Client: Which surface of the target does this binder cover?

Consultant: A largely helical face of an anti-sigma factor antagonist from Streptomycetaceae, along with the loops beside it. The binder, an 80-residue minibinder, lays its strands across that face. All structures and effects here are computed predictions, with no binding measurements behind them.

Client: The target sequence is: MHEGVNGDRAAGNREGRPPFGCPLGDILPAPTPYARTYRVRQTTVVELSGEIDLGSAQDVHPHLDAAALWPLPLLVVFDLGPLEFIDCFGLALLVRARRRVLDRGGRTAMACAHPPTRKLLVMTGLDAVFLPAPTLDEALRA

The starting binder is: MKITIIVEKREDVVWFKVFVRGKTYVVAIRLGENLKVSMFGFDDDDEMIAAHMTVPNTGKESELLEYAYAILRNEGIIPN

Predicted complex (target, then binder):
């Protein structure tokens, strides 16, 4: 008896989620200048490029969301290899994404060699949270 | 209340590491046409707290610390 919601997504659109077990290249978001997401075996890699801050958040959010919603077994690697800059806002995006993965029973890893970003991770205590590996290959083996 | 601030500057970013009541907060200010100020930390309940603001860059270095205090005050981390 209850009426549907009258939201910004206009009636008729659905928030779809990929079905479990689907080989999902066409369900992952299209790359942006700031983010692309792809699969390596059982692992979803979210690659972050350029400057990650409030201004790029719209281009990054869908990639983090899609990765966090992937079917179990859920392993997400945040690849900061091509990153040019990240601020505290950008780090908050990653912390939120990690929490979503963990809440679903998944795991995360991180690749980051960029010295300013590694220093920011240390200063915030997030190096102990993300345990950044120097390379993507090392992060994929974690 | 004891507030300890460690400042680190490189190229186009200034970092403020601020210790308040046993918690660590970091403010990053990116220098450019505007100052992009962002802050990250965990509050007394271990909930993530993050904020940002963009303000004009007047070129006065004394204003950087003032903006670091402002974002912390706006979030209730330090008193006025």
């Amino acid at each position: 008896m209850h009426e549907g919601v009258n939201g910004d997504r206009a009636a008729g659109n659905r928030e779809g989620r990929p079905p479990f077990g689907c080989p999902l290249g066409d369900i992952l978001p299209a790359p942006t200048p700031y983010a692309r997401t792809y699969r390596v075996r059982q692992t979803t890699v979210v690659e972050l490029s350029g400057e990650i801050d409030l201004g790029s958040a719209q281009d990054v959010h869908p990639h983090l969301d899609a990765a966090a919603l992937w079917p179990l077994p859920l392993l997400v690697v945040f690849d900061l290899g091509p990153l040019e800059f990240i601020d505290c806002f950008g780090l908050a995006l990653l912390v939120r994404a990690r929490r979503r993965v963990l809440d679903r029973g998944g795991r995360t890893a991180m690749a980051c060699a960029h010295p300013p970003t590694r220093k920011l991770l240390v200063m915030t205590g997030l190096d102990a949270v993300f345990l950044p590996a120097p390379t993507l290959d090392e992060a994929l083996r974690a | 209340m004891k507030i300890t601030i460690i400042v680190e500057k490189r190229e186009d970013v200034v970092w403020f590491k601020v210790f308040v009541r046993g918690k660590t907060y970091v403010v990053a200010i990116r220098l450019g046409e505007n100052l992009k100020v962002s802050m990250f930390g965990f509050d007394d309940d271990d909930e993530m707290i993050a904020a940002h603001m963009t303000v004009p860059n007047t070129g006065k270095e004394s204003e950087l610390l003032e903006y670091a205090y402002a974002i912390l005050r706006n979030e209730g981390i330090i008193p006025n």

Each design is compared with the parent sequence, meaning the best so far. Would the R30Y variant bind less well than the parent sequence?

Consultant: Yes, it is predicted to bind less well. Binder R30, on strand 3, forms a salt bridge with target E51 and rests against F85. Tyrosine keeps F85 and reaches target D87, but has no charge to pair with E51, which probably explains the loss.

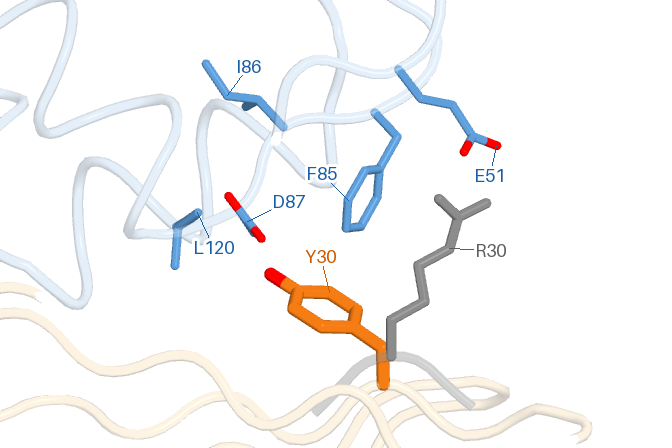
R30Y, with the old side chain gray, the new one orange and target residues including E51, F85 and D87 blue. Here and below, any dashes link polar atoms that lie close in one sampled model; the discussion ignores those that don't recur across predictions.

Client: Could F40H with E47K boost affinity for the target?

Consultant: No, predicted binding falls sharply. In the parent sequence, F40 on strand 4 sits among target C88, A92, V95, T124 and L126, while E47 on strand 5 grazes target R99. The variant cannot be placed reliably. A polar histidine may suit that greasy patch poorly, and lysine may repel R99, but their effects are not separated.

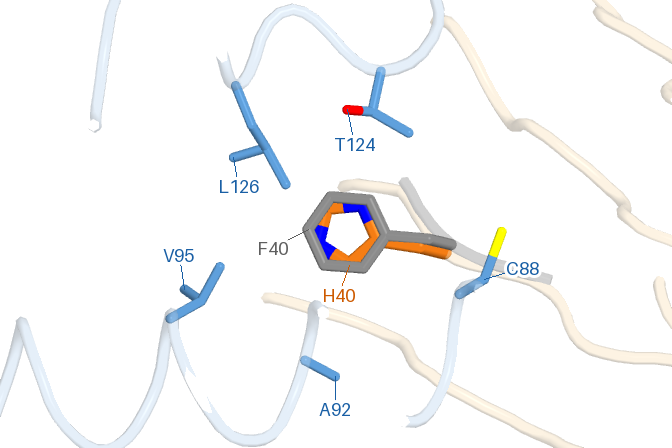
F40H among target C88, A92, V95, T124 and L126.

Client: Suppose someone swaps in E8R and S38E. Is that an upgrade?

Consultant: No, a large predicted downgrade. Binder E8, on strand 1, pairs with target K119, and S38, on strand 4, touches target D87 and hydrogen-bonds to the C88 backbone. No dependable complex emerges for the variant. Each substitution could bring like charges together, so either may be responsible.

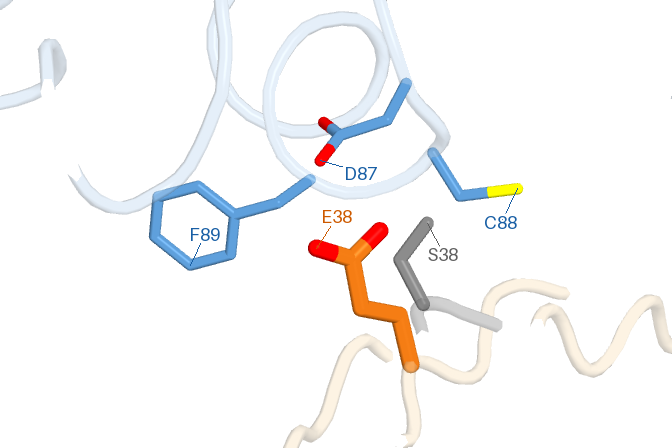
S38E beside target D87, C88 and F89.

Client: Summarise the binding consequence of R30F.

Consultant: Greatly reduced binding in the model. Like tyrosine, phenylalanine touches target F85 and D87 but gives up the E51 salt bridge, again suggesting that the charge matters. The contacts do not explain why it fares worse than tyrosine.

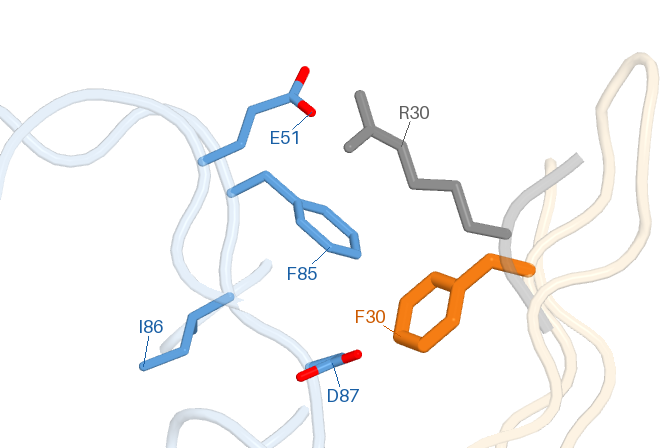
R30F near target E51, F85 and D87.

Client: Tell me whether W15F with M48P tends to improve or spoil binding.

Consultant: It tends to improve predicted binding, and both substitutions enter the parent sequence. On strand 2, the smaller F15 keeps tryptophan's contacts with target L120 and M123. On strand 5, P48 retains target V95 but lacks methionine's contacts with A92 and R96. Meanwhile, binder K17 gains a hydrogen bond to the target M123 backbone, and binder F42 reaches V95. The sheet may settle more comfortably, though neither substitution can take the credit alone.

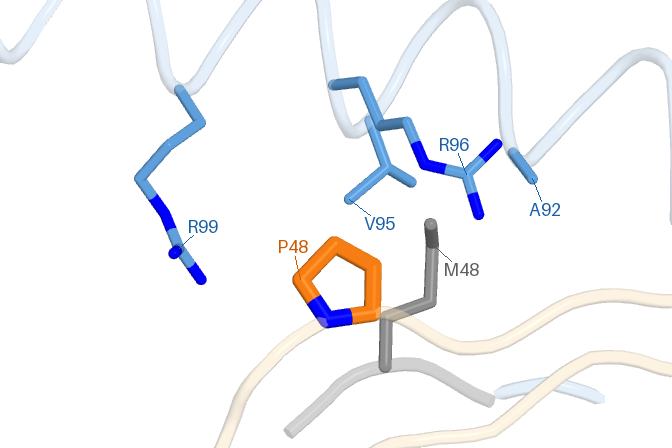
M48P facing target A92, V95, R96 and R99.

Client: Would a design with R30Y and A50W bind less well than this new parent sequence?

Consultant: Yes, weaker binding is expected. Binder A50, on strand 5, only skims the target, whereas tryptophan lies against target L54, C88, F89 and A92. But Y30 again forfeits the E51 salt bridge. That could account for the decline, leaving tryptophan's own effect unknown.

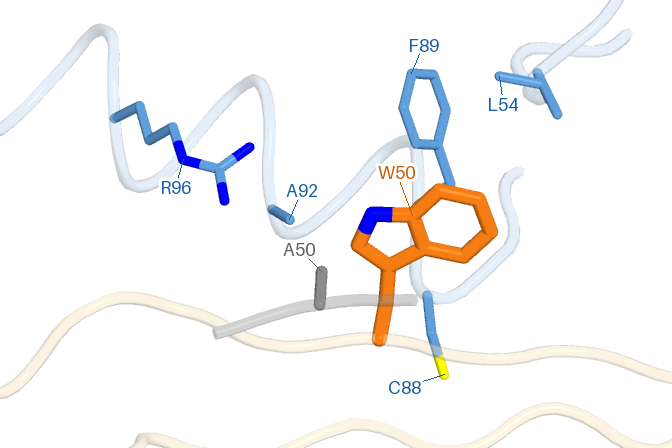
A50W beside target L54, C88, F89 and A92.

Client: Could A51I strengthen binding?

Consultant: No, it likely reduces binding, according to the model. Binder A51, on strand 5, brushes target F89, while isoleucine finds no lasting contact, and binder F42 loses target L126. The extra bulk may shift the sheet without adding to the interface.

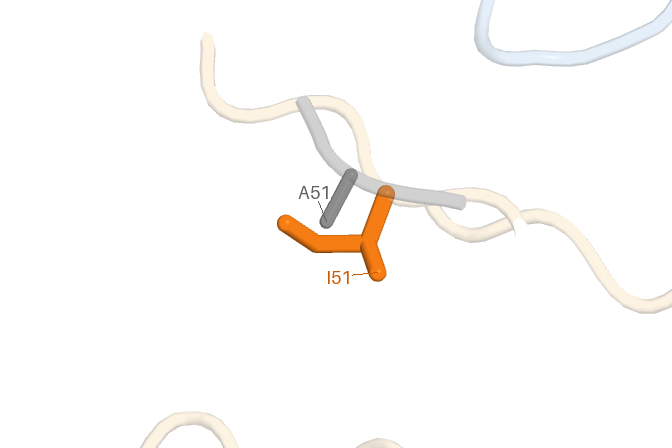
A51I on the binder, with no target residue near enough to be drawn.

Client: Suppose V26Q goes in. Would that be an upgrade?

Consultant: No, a predicted downgrade. Binder V26, on strand 3, nestles against target M123 and T124, and glutamine keeps only T124. Binder K17 also stops packing against M123, although S38 gains a hydrogen bond to target D87. A polar amide is probably a poorer neighbour for methionine than a compact hydrocarbon.

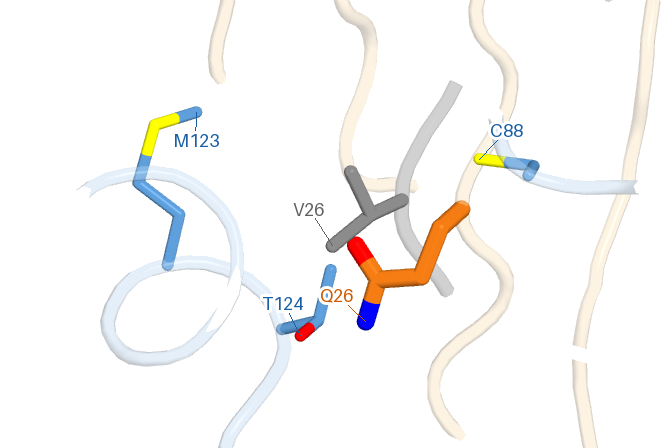
V26Q near target C88, M123 and T124.

Client: Sum up what S38R does to binding.

Consultant: Predicted binding is much reduced. Arginine forms a salt bridge with target D87 and touches F85, but loses serine's packing and backbone hydrogen bond with target C88. This spot seems to need a small side chain that can approach the backbone, and a new charge pair does not compensate.

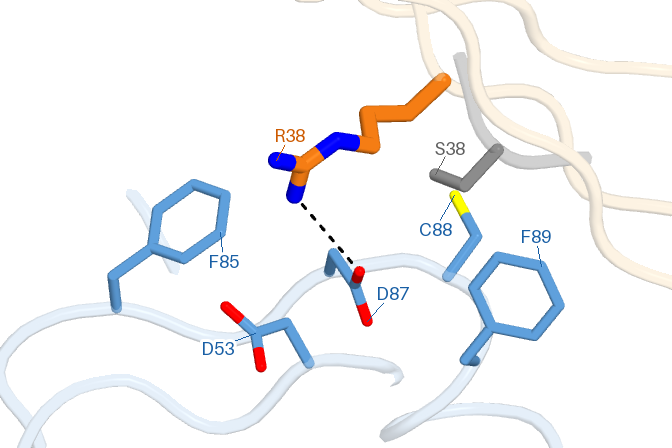
S38R among target F85, D87, C88 and F89.

Client: Does A68V tend to improve binding or spoil it?

Consultant: It seems to do neither in the prediction, so A68 stays. The position lies on the binder's first helix, where neither alanine nor valine makes sustained contact with the target.

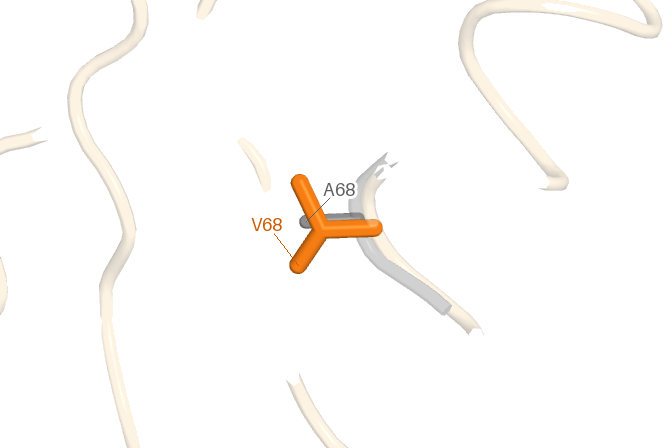
A68V on the binder, with no target residue within drawing range.

Client: Would the F40M variant bind less well than the parent sequence?

Consultant: No, it is predicted to bind better, and it is carried forward. Methionine keeps target C88 and A92 and adds L91, while giving up V95, T124 and L126. Further away, binder E8 gains target M123, and binder R10 gains target P115 and P116. A flexible hydrophobic chain may fit this patch better than a rigid ring, even though it touches less of it.

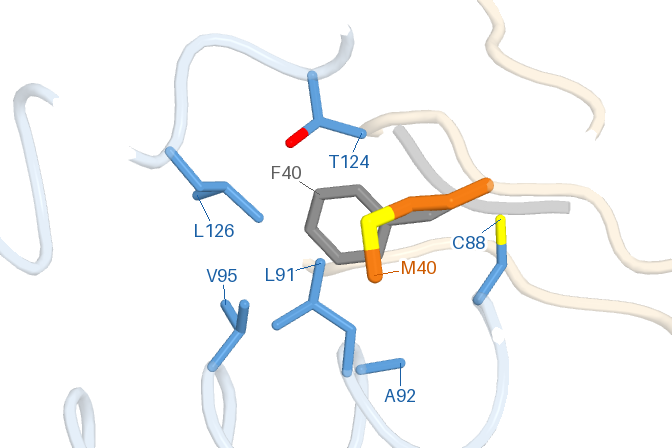
F40M among target C88, L91, A92, V95, T124 and L126.

Client: Could R10E boost affinity?

Consultant: Yes, a boost is predicted, and E10 joins the parent sequence. On strand 1, both side chains lie against target P115, P116 and K119, so removing a positive charge beside that lysine plausibly relieves repulsion. Binder K36 also gains a salt bridge with target D53, and binder V13 reaches P116.

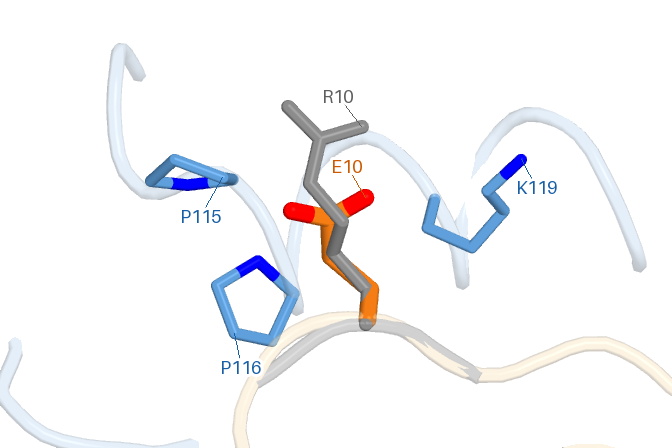
R10E beside target P115, P116 and K119.

Client: Suppose someone combines R30I and M40W. Is that an upgrade?

Consultant: No, a severe downgrade in the model, with no trustworthy bound arrangement. Isoleucine cannot replace the salt bridge to target E51, and tryptophan may be too bulky for methionine's place by target C88, L91 and A92. The blame cannot be divided between them.

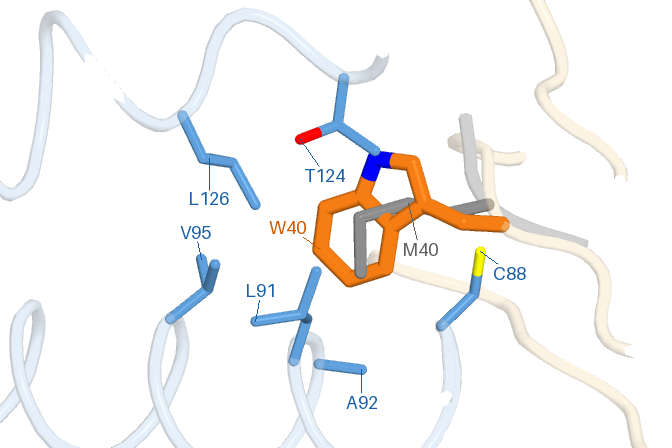
M40W facing target C88, L91, A92 and V95.

Client: Summarise the consequence of A50V for binding.

Consultant: Essentially unaltered predicted binding, so alanine remains. In the current parent sequence, A50 already rests on target F89. Valine adds target A92, but that extra hydrophobic contact brings no evident benefit.

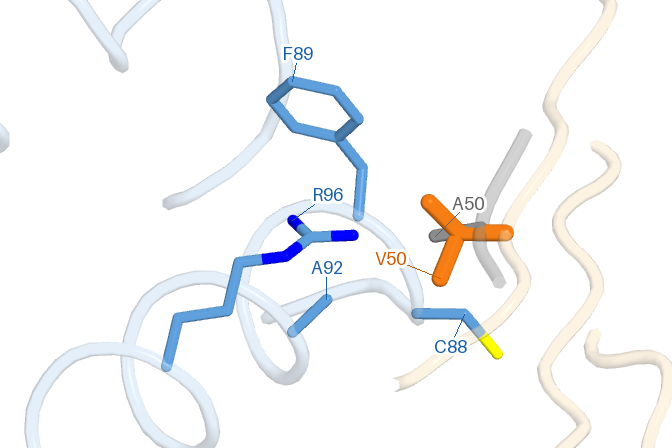
A50V near target F89 and A92.

Client: Tell me whether E11L with A50I tends to help or harm binding.

Consultant: Neither, as far as the model shows, and the pair is not kept. In a binder loop, L11 touches target P116 just as glutamate does. I50, like valine, contacts target F89 and A92. Both positions appear tolerant of these hydrophobic side chains.

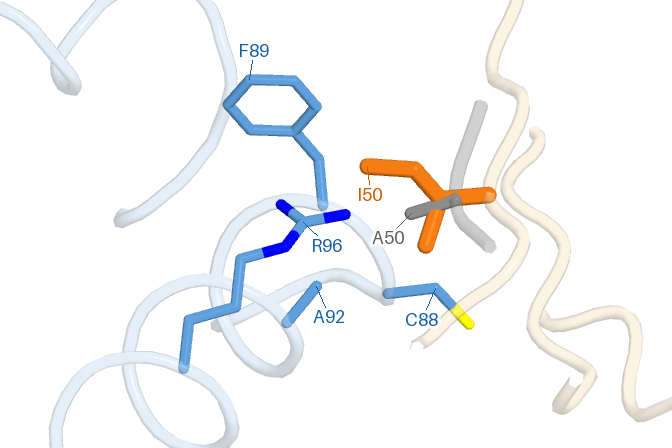
A50I near target C88, F89, A92 and R96.

Client: Would F15I with D46L bind less well than the parent sequence?

Consultant: No, it is expected to bind about as well, and the parent sequence stands. I15 preserves phenylalanine's contacts with target K119, L120 and M123, suggesting that a ring is not essential there. On strand 5, D46 has a backbone hydrogen bond to target R99, which leucine merely grazes. Opposing effects could be cancelling.

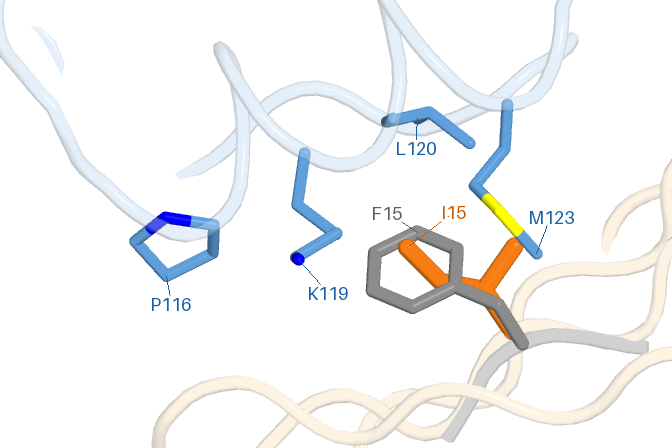
F15I against target K119, L120 and M123.

Client: Could K9R with E10V boost binding?

Consultant: No, computed binding stays about level, and neither is retained. Binder position 9, on strand 1, makes no persistent target contact with either side chain. V10 keeps target P115, P116 and K119. Since a neutral residue appears to serve here, the benefit of R10E probably owes more to removing arginine than to adding a negative charge.

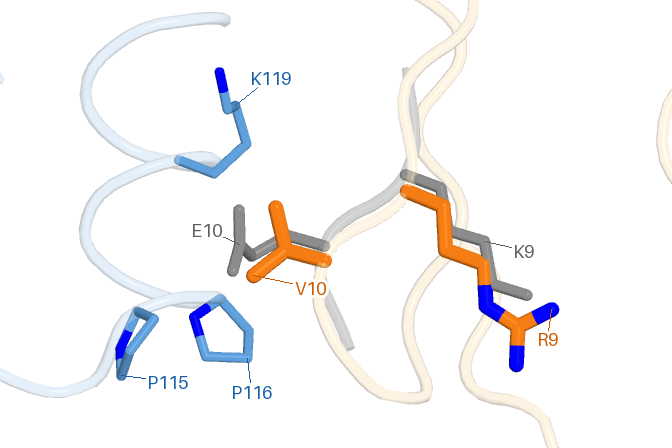
E10V and K9R with target P115, P116 and K119.

Client: Which design is best overall?

Consultant: The one carrying W15F, M48P, F40M and R10E. It is predicted to bind far better than the start, and its interface is modelled with confidence.

Its sequence is: MKITIIVEKEEDVVFFKVFVRGKTYVVAIRLGENLKVSMMGFDDDDEPIAAHMTVPNTGKESELLEYAYAILRNEGIIPN

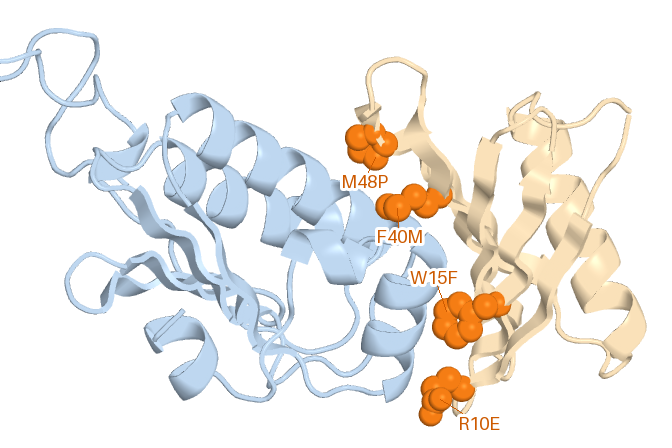
The whole final complex, with the target pale blue, the binder pale orange and side chains that differ from the start as orange spheres.

Client: What does this target want from a binder?

Consultant: The predictions favor a hydrophobic centre built from moderately sized side chains. At binder position 40, methionine is preferred to phenylalanine against target C88, L91 and A92. Valine suits position 26, beside target M123 and T124. Position 15 covers target L120 and M123 with phenylalanine, and apparently with isoleucine too. Proline at 48 is favored in combination with F15.

Around that centre, they favor specific polar partners: arginine at binder position 30 for target E51, and a small serine at 38 for the target C88 backbone. Near target K119, they favor glutamate or perhaps a neutral residue at 10. In the best design, binder E8, K36 and E47 add salt bridges to complementary charges on the target.

They disfavor trading R30 for an aromatic ring, long charged side chains at 38, glutamine at 26 and isoleucine at 51. Histidine and tryptophan at 40 are suspect, though each appears only alongside another substitution. Extra hydrophobic bulk at 50 brings no predicted gain, so preserving the polar anchors and fitting the central patch take priority over adding contacts.